Refining a minibinder against Arabidopsis PSB27-H2

The starting design is a 68-residue minibinder that lays its first helix across a largely helical face of the target, with its second helix adding contacts alongside. The target is the chloroplastic Photosystem II D1 precursor processing protein PSB27-H2 of Arabidopsis thaliana.

Target sequence: SEEKLDEGEGVVGAFKTLFDPNERTKSGKELPKAYLKSAREVVKTMRESLKENPKDNAKFRRSADAAKESIRDYLSNWRGQKTVAGEESYVELENVIRALAKFYSKAGPSAPLPDEVKTEILDDLNKAEEFL

Starting binder: MKKYTKEEVARAVFLAFLAAIEALGELLEDKKENGDISEEEEKEYEEILKNGKKKFKEYFKKLEKAEQ

A model of the two together, with the target as the first chain:
């Protein structure tokens, strides 16, 4: 029958917020909310993964899985999209992916990330976040 | 309270590595189609992908032997 969205939800305000597909970033640019949400999730999950101690196998695995899924979801929706391809956040997240791939292509999948590589990736994540 | 063996952790790391290599390959294809890549960048990406695929095959063979 009918949807009941009762008082206390601010229906008009919520409706306008849902209809605005864009959000103003910290840098003042307007970008799609869905893009910003996805890119911020990549930054969050990557930072969490880089903090985990490999000796805590379960925690390390869960964080690595979360980062992997965030990156896959992000790229499945946003790679090749002209609206974001030139954005600083997109370029910096590409740098993160490249740094990971470059290291593992030389050292193999079982090698731990050295502090130098972790620092490079964290710097890229920080730069990306400045534009999110 | 679930615990993971060292083998299960290694498999998760391997799958994350594979995802990064696949992601880089997809990004390379987009850049080539858009003309947003120099010859030097393209060679760097191709080298990373080639070496990554080689490491993937080596690791996969290692896993197969461990299960014999």
């Amino acid at each position: 029958s009918e949807e009941k969205l009762d008082e206390g939800e601010g229906v008009v305000g919520a409706f306008k917020t849902l209809f605005d597909p864009n959000e103003r970033t910290k840098s003042g640019k307007e970008l799609p909310k869905a893009y910003l949400k996805s890119a911020r999730e990549v930054v969050k999950t990557m930072r969490e993964s880089l903090k985990e101690n490999p000796k805590d196998n379960a925690k390390f695995r869960r964080s690595a899985d979360a980062a992997k899924e965030s990156i896959r979801d992000y790229l499945s929706n946003w790679r090749g999209q002209k609206t974001v391809a030139g954005e600083e956040s997109y370029v910096e997240l590409e740098n993160v992916i490249r740094a990971l791939a470059k290291f593992y292509s030389k050292a193999g999948p079982s090698a731990p990330l050295p502090d130098e590589v972790k620092t490079e990736i964290l710097d890229d994540l920080n730069k990306a976040e400045e534009f999110l | 309270m679930k615990k993971y063996t060292k083998e299960e952790v290694a498999r998760a790391v391997f799958l994350a590595f594979l995802a990064a290599i696949e992601a880089l390959g997809e990004l390379l294809e987009d850049k080539k189609e858009n003309g947003d890549i120099s010859e030097e960048e393209e060679k760097e990406y191709e080298e990373i992908l080639k070496n990554g695929k080689k490491k993937f095959k080596e690791y996969f063979k290692k896993l197969e032997k461990a299960e014999q």

The binder's Ile21, Ala23, Leu24 and Leu27 cover the area around target Ile97 and Ala101. Its Glu22, Glu26 and Asp30 pair with target arginines, and its Lys31 with target Glu94. All structures and binding effects here are computed predictions, not measurements. Each trial alters the baseline, the best design so far, and is judged against it.

How do alanine in place of Glu8 and valine in place of Asp30 affect binding? Predicted binding is about the same, so the baseline stays. Glu8 has no steady partner to lose. Val30 gives up a salt bridge to target Arg79 and a hydrogen bond to the Gly80 backbone but rests against both residues, suggesting those polar links are dispensable.

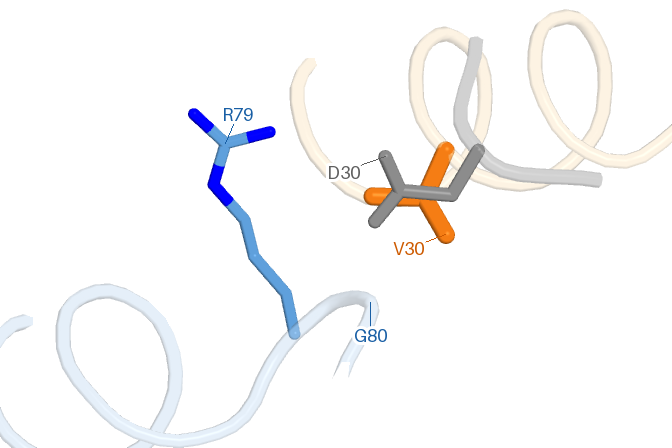
Valine in place of Asp30 beside target Arg79 and Gly80, with the old side chain gray, the new one orange and target residues blue. Only one of the repeated predictions is pictured each time, with dashes for its possible hydrogen bonds; the discussion ignores those that don't recur across predictions.

Should leucine in place of Val13 go into affinity maturation? It is optional, as modelled binding seems unaffected. Valine only grazes target Pro109, while the longer leucine reaches target Phe60 and Ser110. The added contact brings no evident benefit, and valine stays.

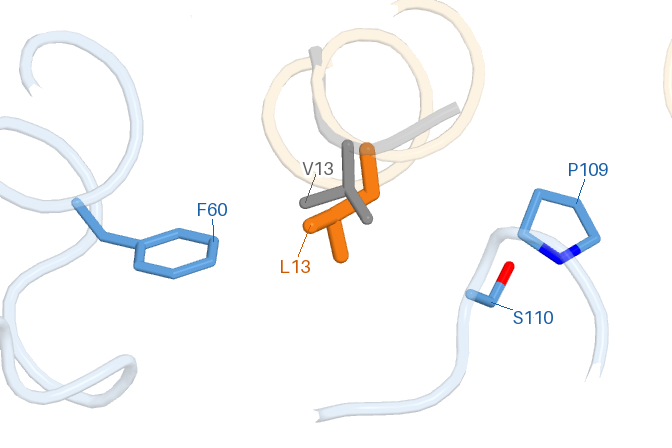
Leucine in place of Val13, near target Phe60, Pro109 and Ser110.

Would you expect glutamine in place of Glu8, glutamate in place of Tyr45 and threonine in place of Gly52 to loosen the binder's hold? Yes, the predicted hold loosens. Removing the tyrosine that leans on and hydrogen-bonds to target Arg98 may be costly, but this variant cannot be placed reliably, so the cause stays open.

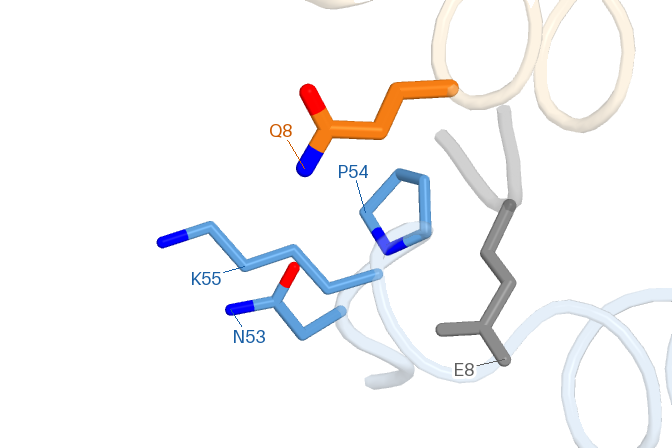
Glutamine in place of Glu8, with the old binder laid onto the new pose near target Asn53, Pro54 and Lys55.

Do phenylalanine in place of Ala23 and glutamine in place of Ile48 compromise recognition? No, predicted recognition is about equal. In the baseline, which stands, Ala23 meets target Ile97 and Ile48 meets target Ala101 and Lys102. Where the new side chains sit is uncertain.

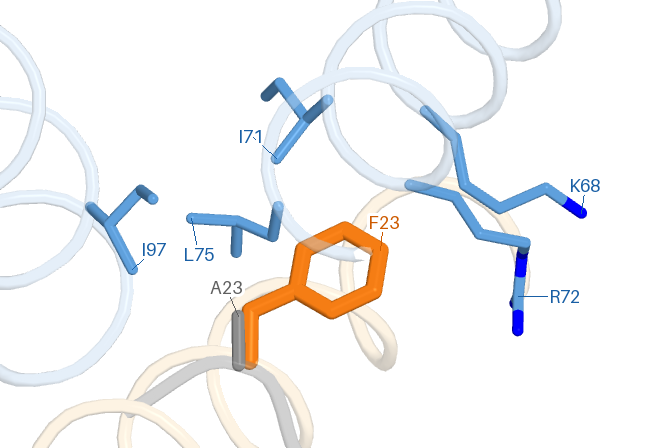
Phenylalanine in place of Ala23, near target Ile71, Leu75 and Ile97.

Before glutamine in place of Lys55 goes on an order sheet, does it hurt binding? No, it is predicted to be essentially neutral, and is not kept. The binder's lysine lies against target Ser105 and Gly108 without a salt bridge, so its charge may matter little, though the new pose is doubtful.

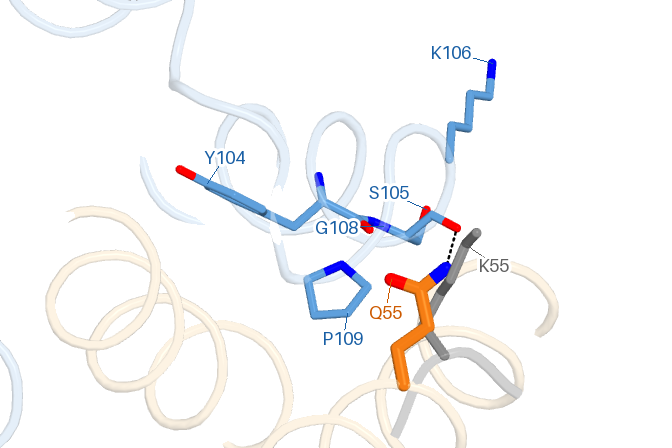
Glutamine in place of binder Lys55, near target Ser105, Lys106 and Gly108.

Is binding stronger or weaker with tyrosine in place of Leu15 and lysine in place of Leu24? It is predicted to be weaker. Leu15 only brushes target Lys68, while Leu24 sits against target Arg98 and Ala101. A positive charge beside that arginine could be unwelcome, but with paired replacements and no dependable pose, this is conjecture.

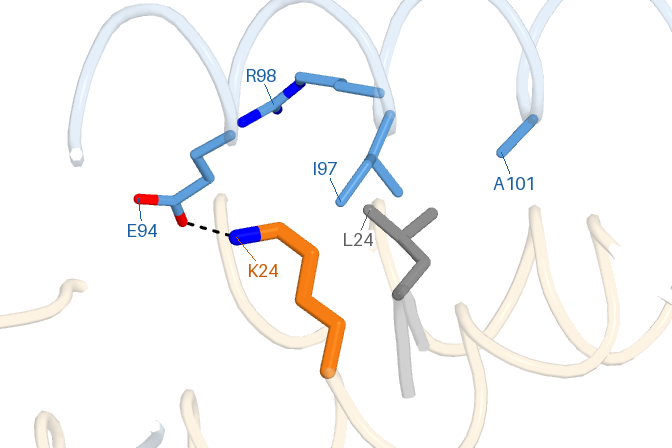
Lysine in place of Leu24, near target Ile97, Arg98 and Ala101.

What is the effect of serine in place of Ala12, phenylalanine in place of Leu24 and glutamate in place of the binder's Phe60? It is favourable: predicted binding improves, and all three enter the baseline. Ala12 hardly reaches the target, whereas Ser12 hydrogen-bonds to target Arg61. Phe24 covers target Arg98 and Ala101 as leucine does, and binder position 60 has no steady contact either way. The serine's bond may help, but its share cannot be separated.

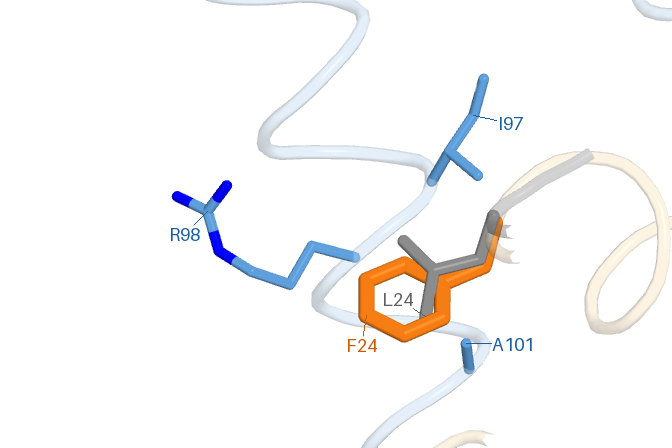
Phenylalanine in place of Leu24, near target Ile97, Arg98 and Ala101.

Should isoleucine in place of Ala16 and proline in place of Phe17 be carried forward? Yes, they boost predicted binding greatly and join the baseline. Where alanine skims target Lys68, Ile16 nestles against target Met46, Ala64 and Ala67, plausibly burying more nonpolar surface. Pro17 keeps phenylalanine's partners, target Tyr104 and Pro109. Proline often bends a helix and might adjust the fit here, so either replacement could be responsible.

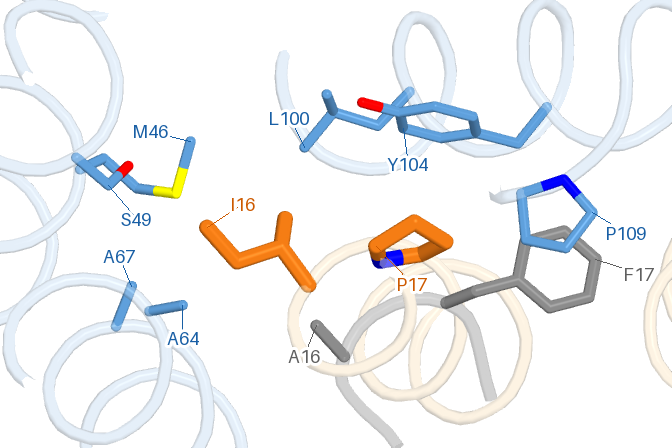
Isoleucine in place of Ala16 and proline in place of Phe17, near target Met46, Ala64, Tyr104 and Pro109.

Would alanine in place of Glu8, methionine in place of Val13 and histidine in place of Asp30 loosen the hold? Yes, the modelled hold is far looser. Position 8 loses a backbone hydrogen bond to target Arg61, position 13 shifts from target Ser110 to Phe60, and His30 trades the salt bridge with target Arg79 for a bond to Gly80. The binder's Tyr4 and Val9 also lose contacts, hinting that its amino-terminal end sits less well.

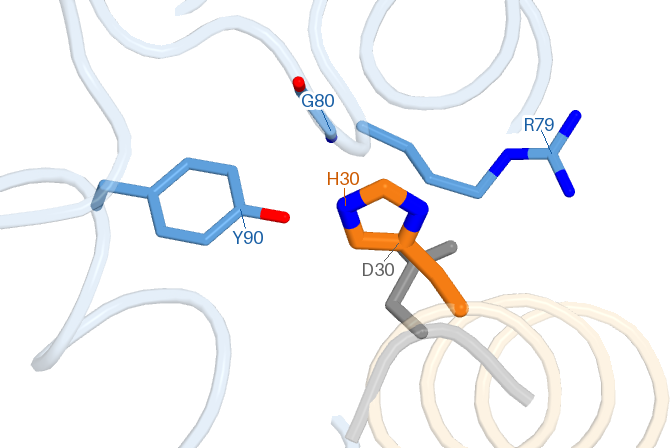
Histidine in place of Asp30, near target Arg79, Gly80 and Tyr90.

Is recognition compromised by alanine in place of Asp30 and tryptophan in place of Tyr45? No, computed recognition is much the same, and the baseline holds. Ala30 still touches target Arg79 without the salt bridge, while position 45 moves from target Arg98 to Glu94.

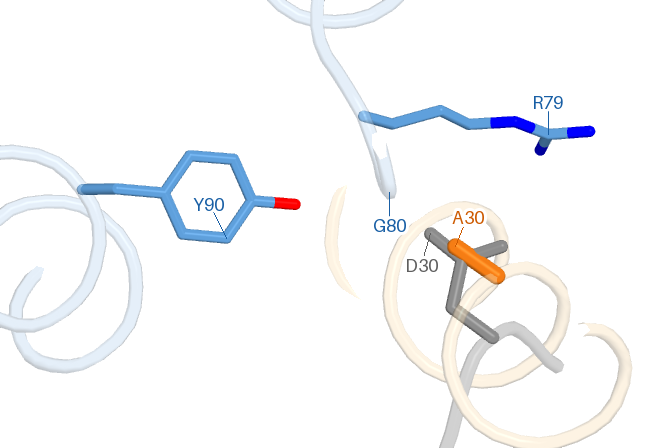
Alanine in place of Asp30, near target Arg79, Gly80 and Tyr90.

If you order alanine in place of Ile16 and threonine in place of Asp30, does binding suffer? Yes, it is predicted to. Ala16 loses target Met46 and Ala67 and scarcely reaches Ala64, while Thr30 swaps the salt bridge to target Arg79 for a hydrogen bond. Since other variants tolerate losing that bridge, the missing isoleucine is the likelier cause.

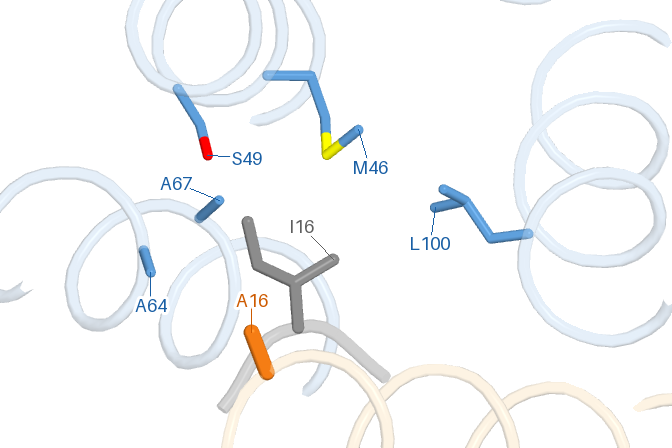
Alanine in place of Ile16, near target Met46, Ala64 and Ala67.

Does leucine in place of Phe14 make binding stronger or weaker? Predicted binding is stronger, and Leu14 joins the baseline. Phenylalanine touches target Pro109 and Ser110; leucine touches only Pro109, while the binder's Tyr59 picks up Ser110. The smaller side chain perhaps lets both helices settle better around this target loop.

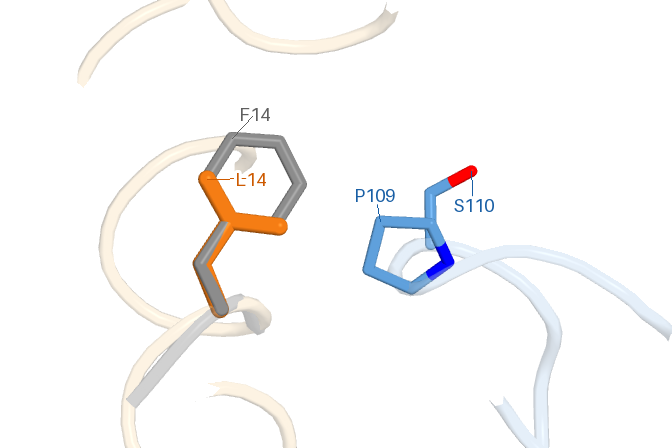
Leucine in place of Phe14, near target Pro109 and Ser110.

How would you characterise glutamine in place of Val13 together with alanine in place of Asp30? The pair is favourable, improving modelled binding, and both are kept. Position 13 moves from target Ser110 to Phe60, and Ala30 stays against target Arg79 without the charge pairing. New hydrogen bonds join binder Ser12 to target Asn57 and binder Asn34 to the target's Gly80 backbone. These may explain the gain better than reaching Phe60, which leucine and methionine also do in trials that bring no improvement.

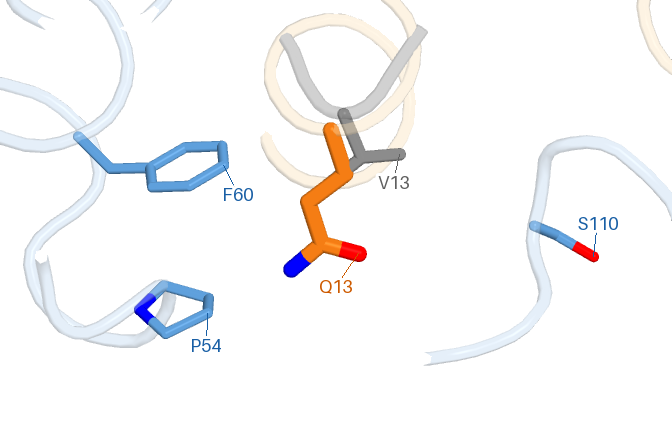
Glutamine in place of Val13, near target Pro54, Phe60 and Ser110.

Do methionine in place of Gln13 and methionine in place of Leu27 belong in a maturation round? They are optional and left out, since predicted binding seems unaffected. Met13 keeps target Phe60 and adds Pro54, while Met27 keeps target Glu94 and Ile97 but loses Leu75. Gain and loss may cancel.

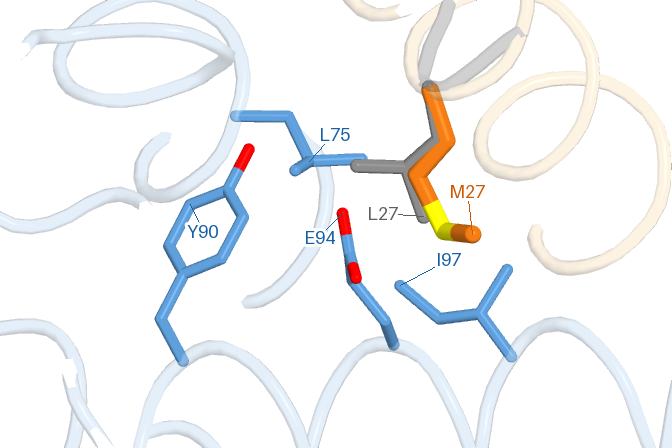
Methionine in place of Leu27, near target Leu75, Glu94 and Ile97.

Would you expect a looser grip from glutamine in place of Tyr4, tyrosine in place of Glu22 and valine in place of Glu26? No, the predicted grip is about the same, so the baseline remains. Position 4 leaves target Ala58 and bonds to the target's Lys55 backbone, and Val26 exchanges a backbone bond to target Arg79 for contact with Leu75 and Arg79. These may offset losing Glu22's salt bridge to target Arg72, as Tyr22 finds no lasting partner.

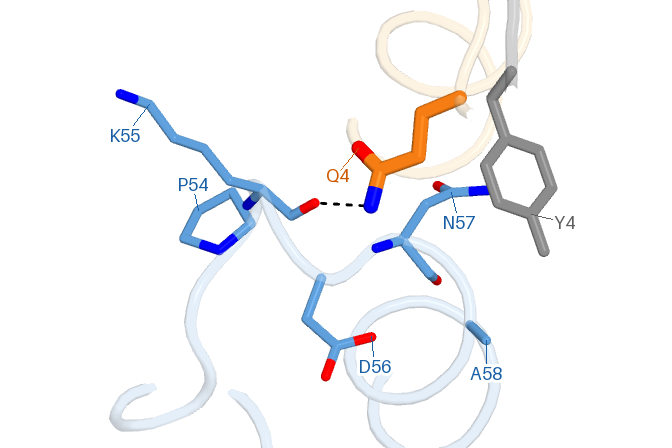
Glutamine in place of Tyr4, near target Lys55, Asp56 and Asn57.

Does glutamine in place of Glu26 compromise recognition? No, modelled recognition is unaffected, and the baseline is retained. Glutamine lies along target Leu75 and Arg79 instead of making the backbone bond to Arg79, so a negative charge seems unnecessary here.

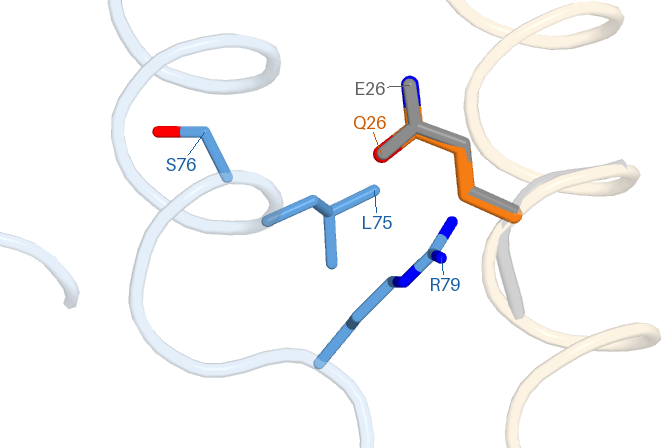
Glutamine in place of Glu26, near target Leu75, Ser76 and Arg79.

Before ordering valine in place of Phe56, should you worry about binding? No, the prediction is essentially neutral, and phenylalanine stays. Both side chains reach target Pro109, which suggests this contact needs no aromatic ring.

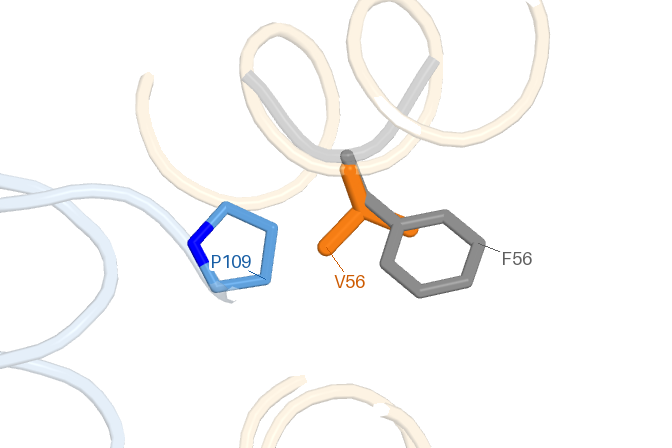
Valine in place of Phe56, beside target Pro109.

Which word fits binding with leucine in place of Pro17 and threonine in place of Ala19, stronger or weaker? Weaker, and by a wide predicted margin. Position 17 still meets target Tyr104 and Pro109, and position 19 target Lys68, so local contacts do not explain it. Farther off, binder Ser12 loses its bond to target Arg61 and Gln13 leaves target Phe60, possibly because the helix sits differently.

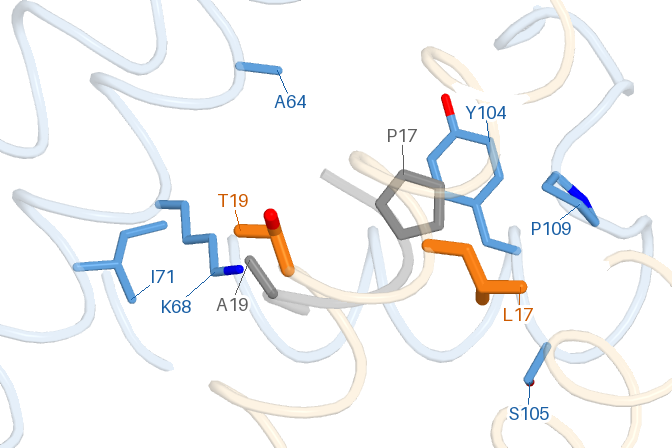
Leucine in place of Pro17 and threonine in place of Ala19, near target Lys68, Tyr104 and Pro109.

What does methionine in place of Phe24 do to binding? Predicted binding is essentially unaltered, and methionine is not adopted. It keeps target Arg98 and Ala101 and adds Ile97, so a flexible nonpolar chain appears to serve as well as the ring.

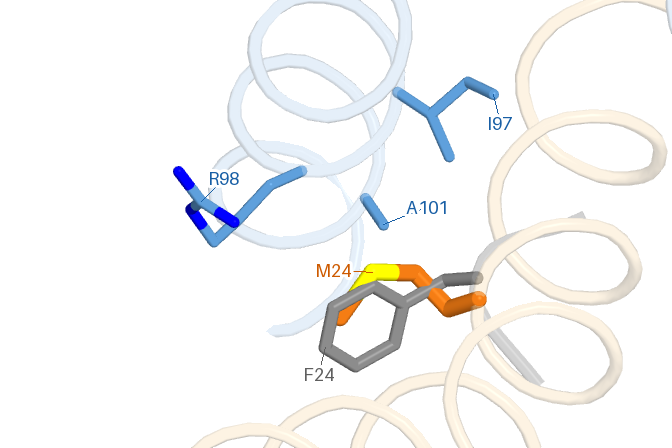
Methionine in place of Phe24, near target Ile97, Arg98 and Ala101.

The best design overall carries Ser12, Gln13, Leu14, Ile16, Pro17, Phe24, Ala30 and Glu60. It is predicted to bind far better than the start, with a confidently modelled interface.

Final binder: MKKYTKEEVARSQLLIPLAAIEAFGELLEAKKENGDISEEEEKEYEEILKNGKKKFKEYEKKLEKAEQ

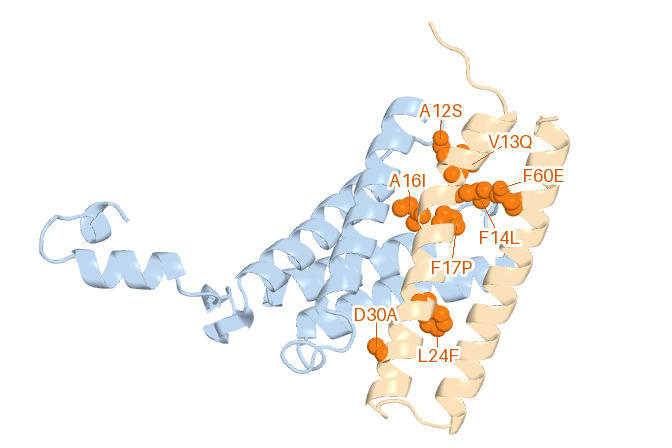
The final complex, with the target pale blue, the binder pale orange and side chains that differ from the start as orange spheres.

The predictions favour a binder whose first helix carries most of the interface. The largest gain comes with the pair of Ile16, a branched nonpolar residue against target Ala64, and Pro17, against target Tyr104 and Pro109. Leucine is preferred to phenylalanine at binder position 14, and sizeable nonpolar side chains suit positions 24 and 27, facing the target helix from Glu94 to Ala101. The binder's small polar Ser12 serves target Asn57 and Arg61, and glutamine or methionine at 13 covers target Phe60. Its positions 26 and 30 need no acid despite the nearby target Arg79, and on its second helix position 56 accepts a smaller nonpolar residue.

The predictions argue against shrinking the binder's Ile16, changing Pro17 and Ala19 together, placing lysine at 24 or glutamate at 45 near target Arg98, and combining Ala8, Met13 and His30. Each warning comes from replacements made together, so it applies most firmly to the combination tried.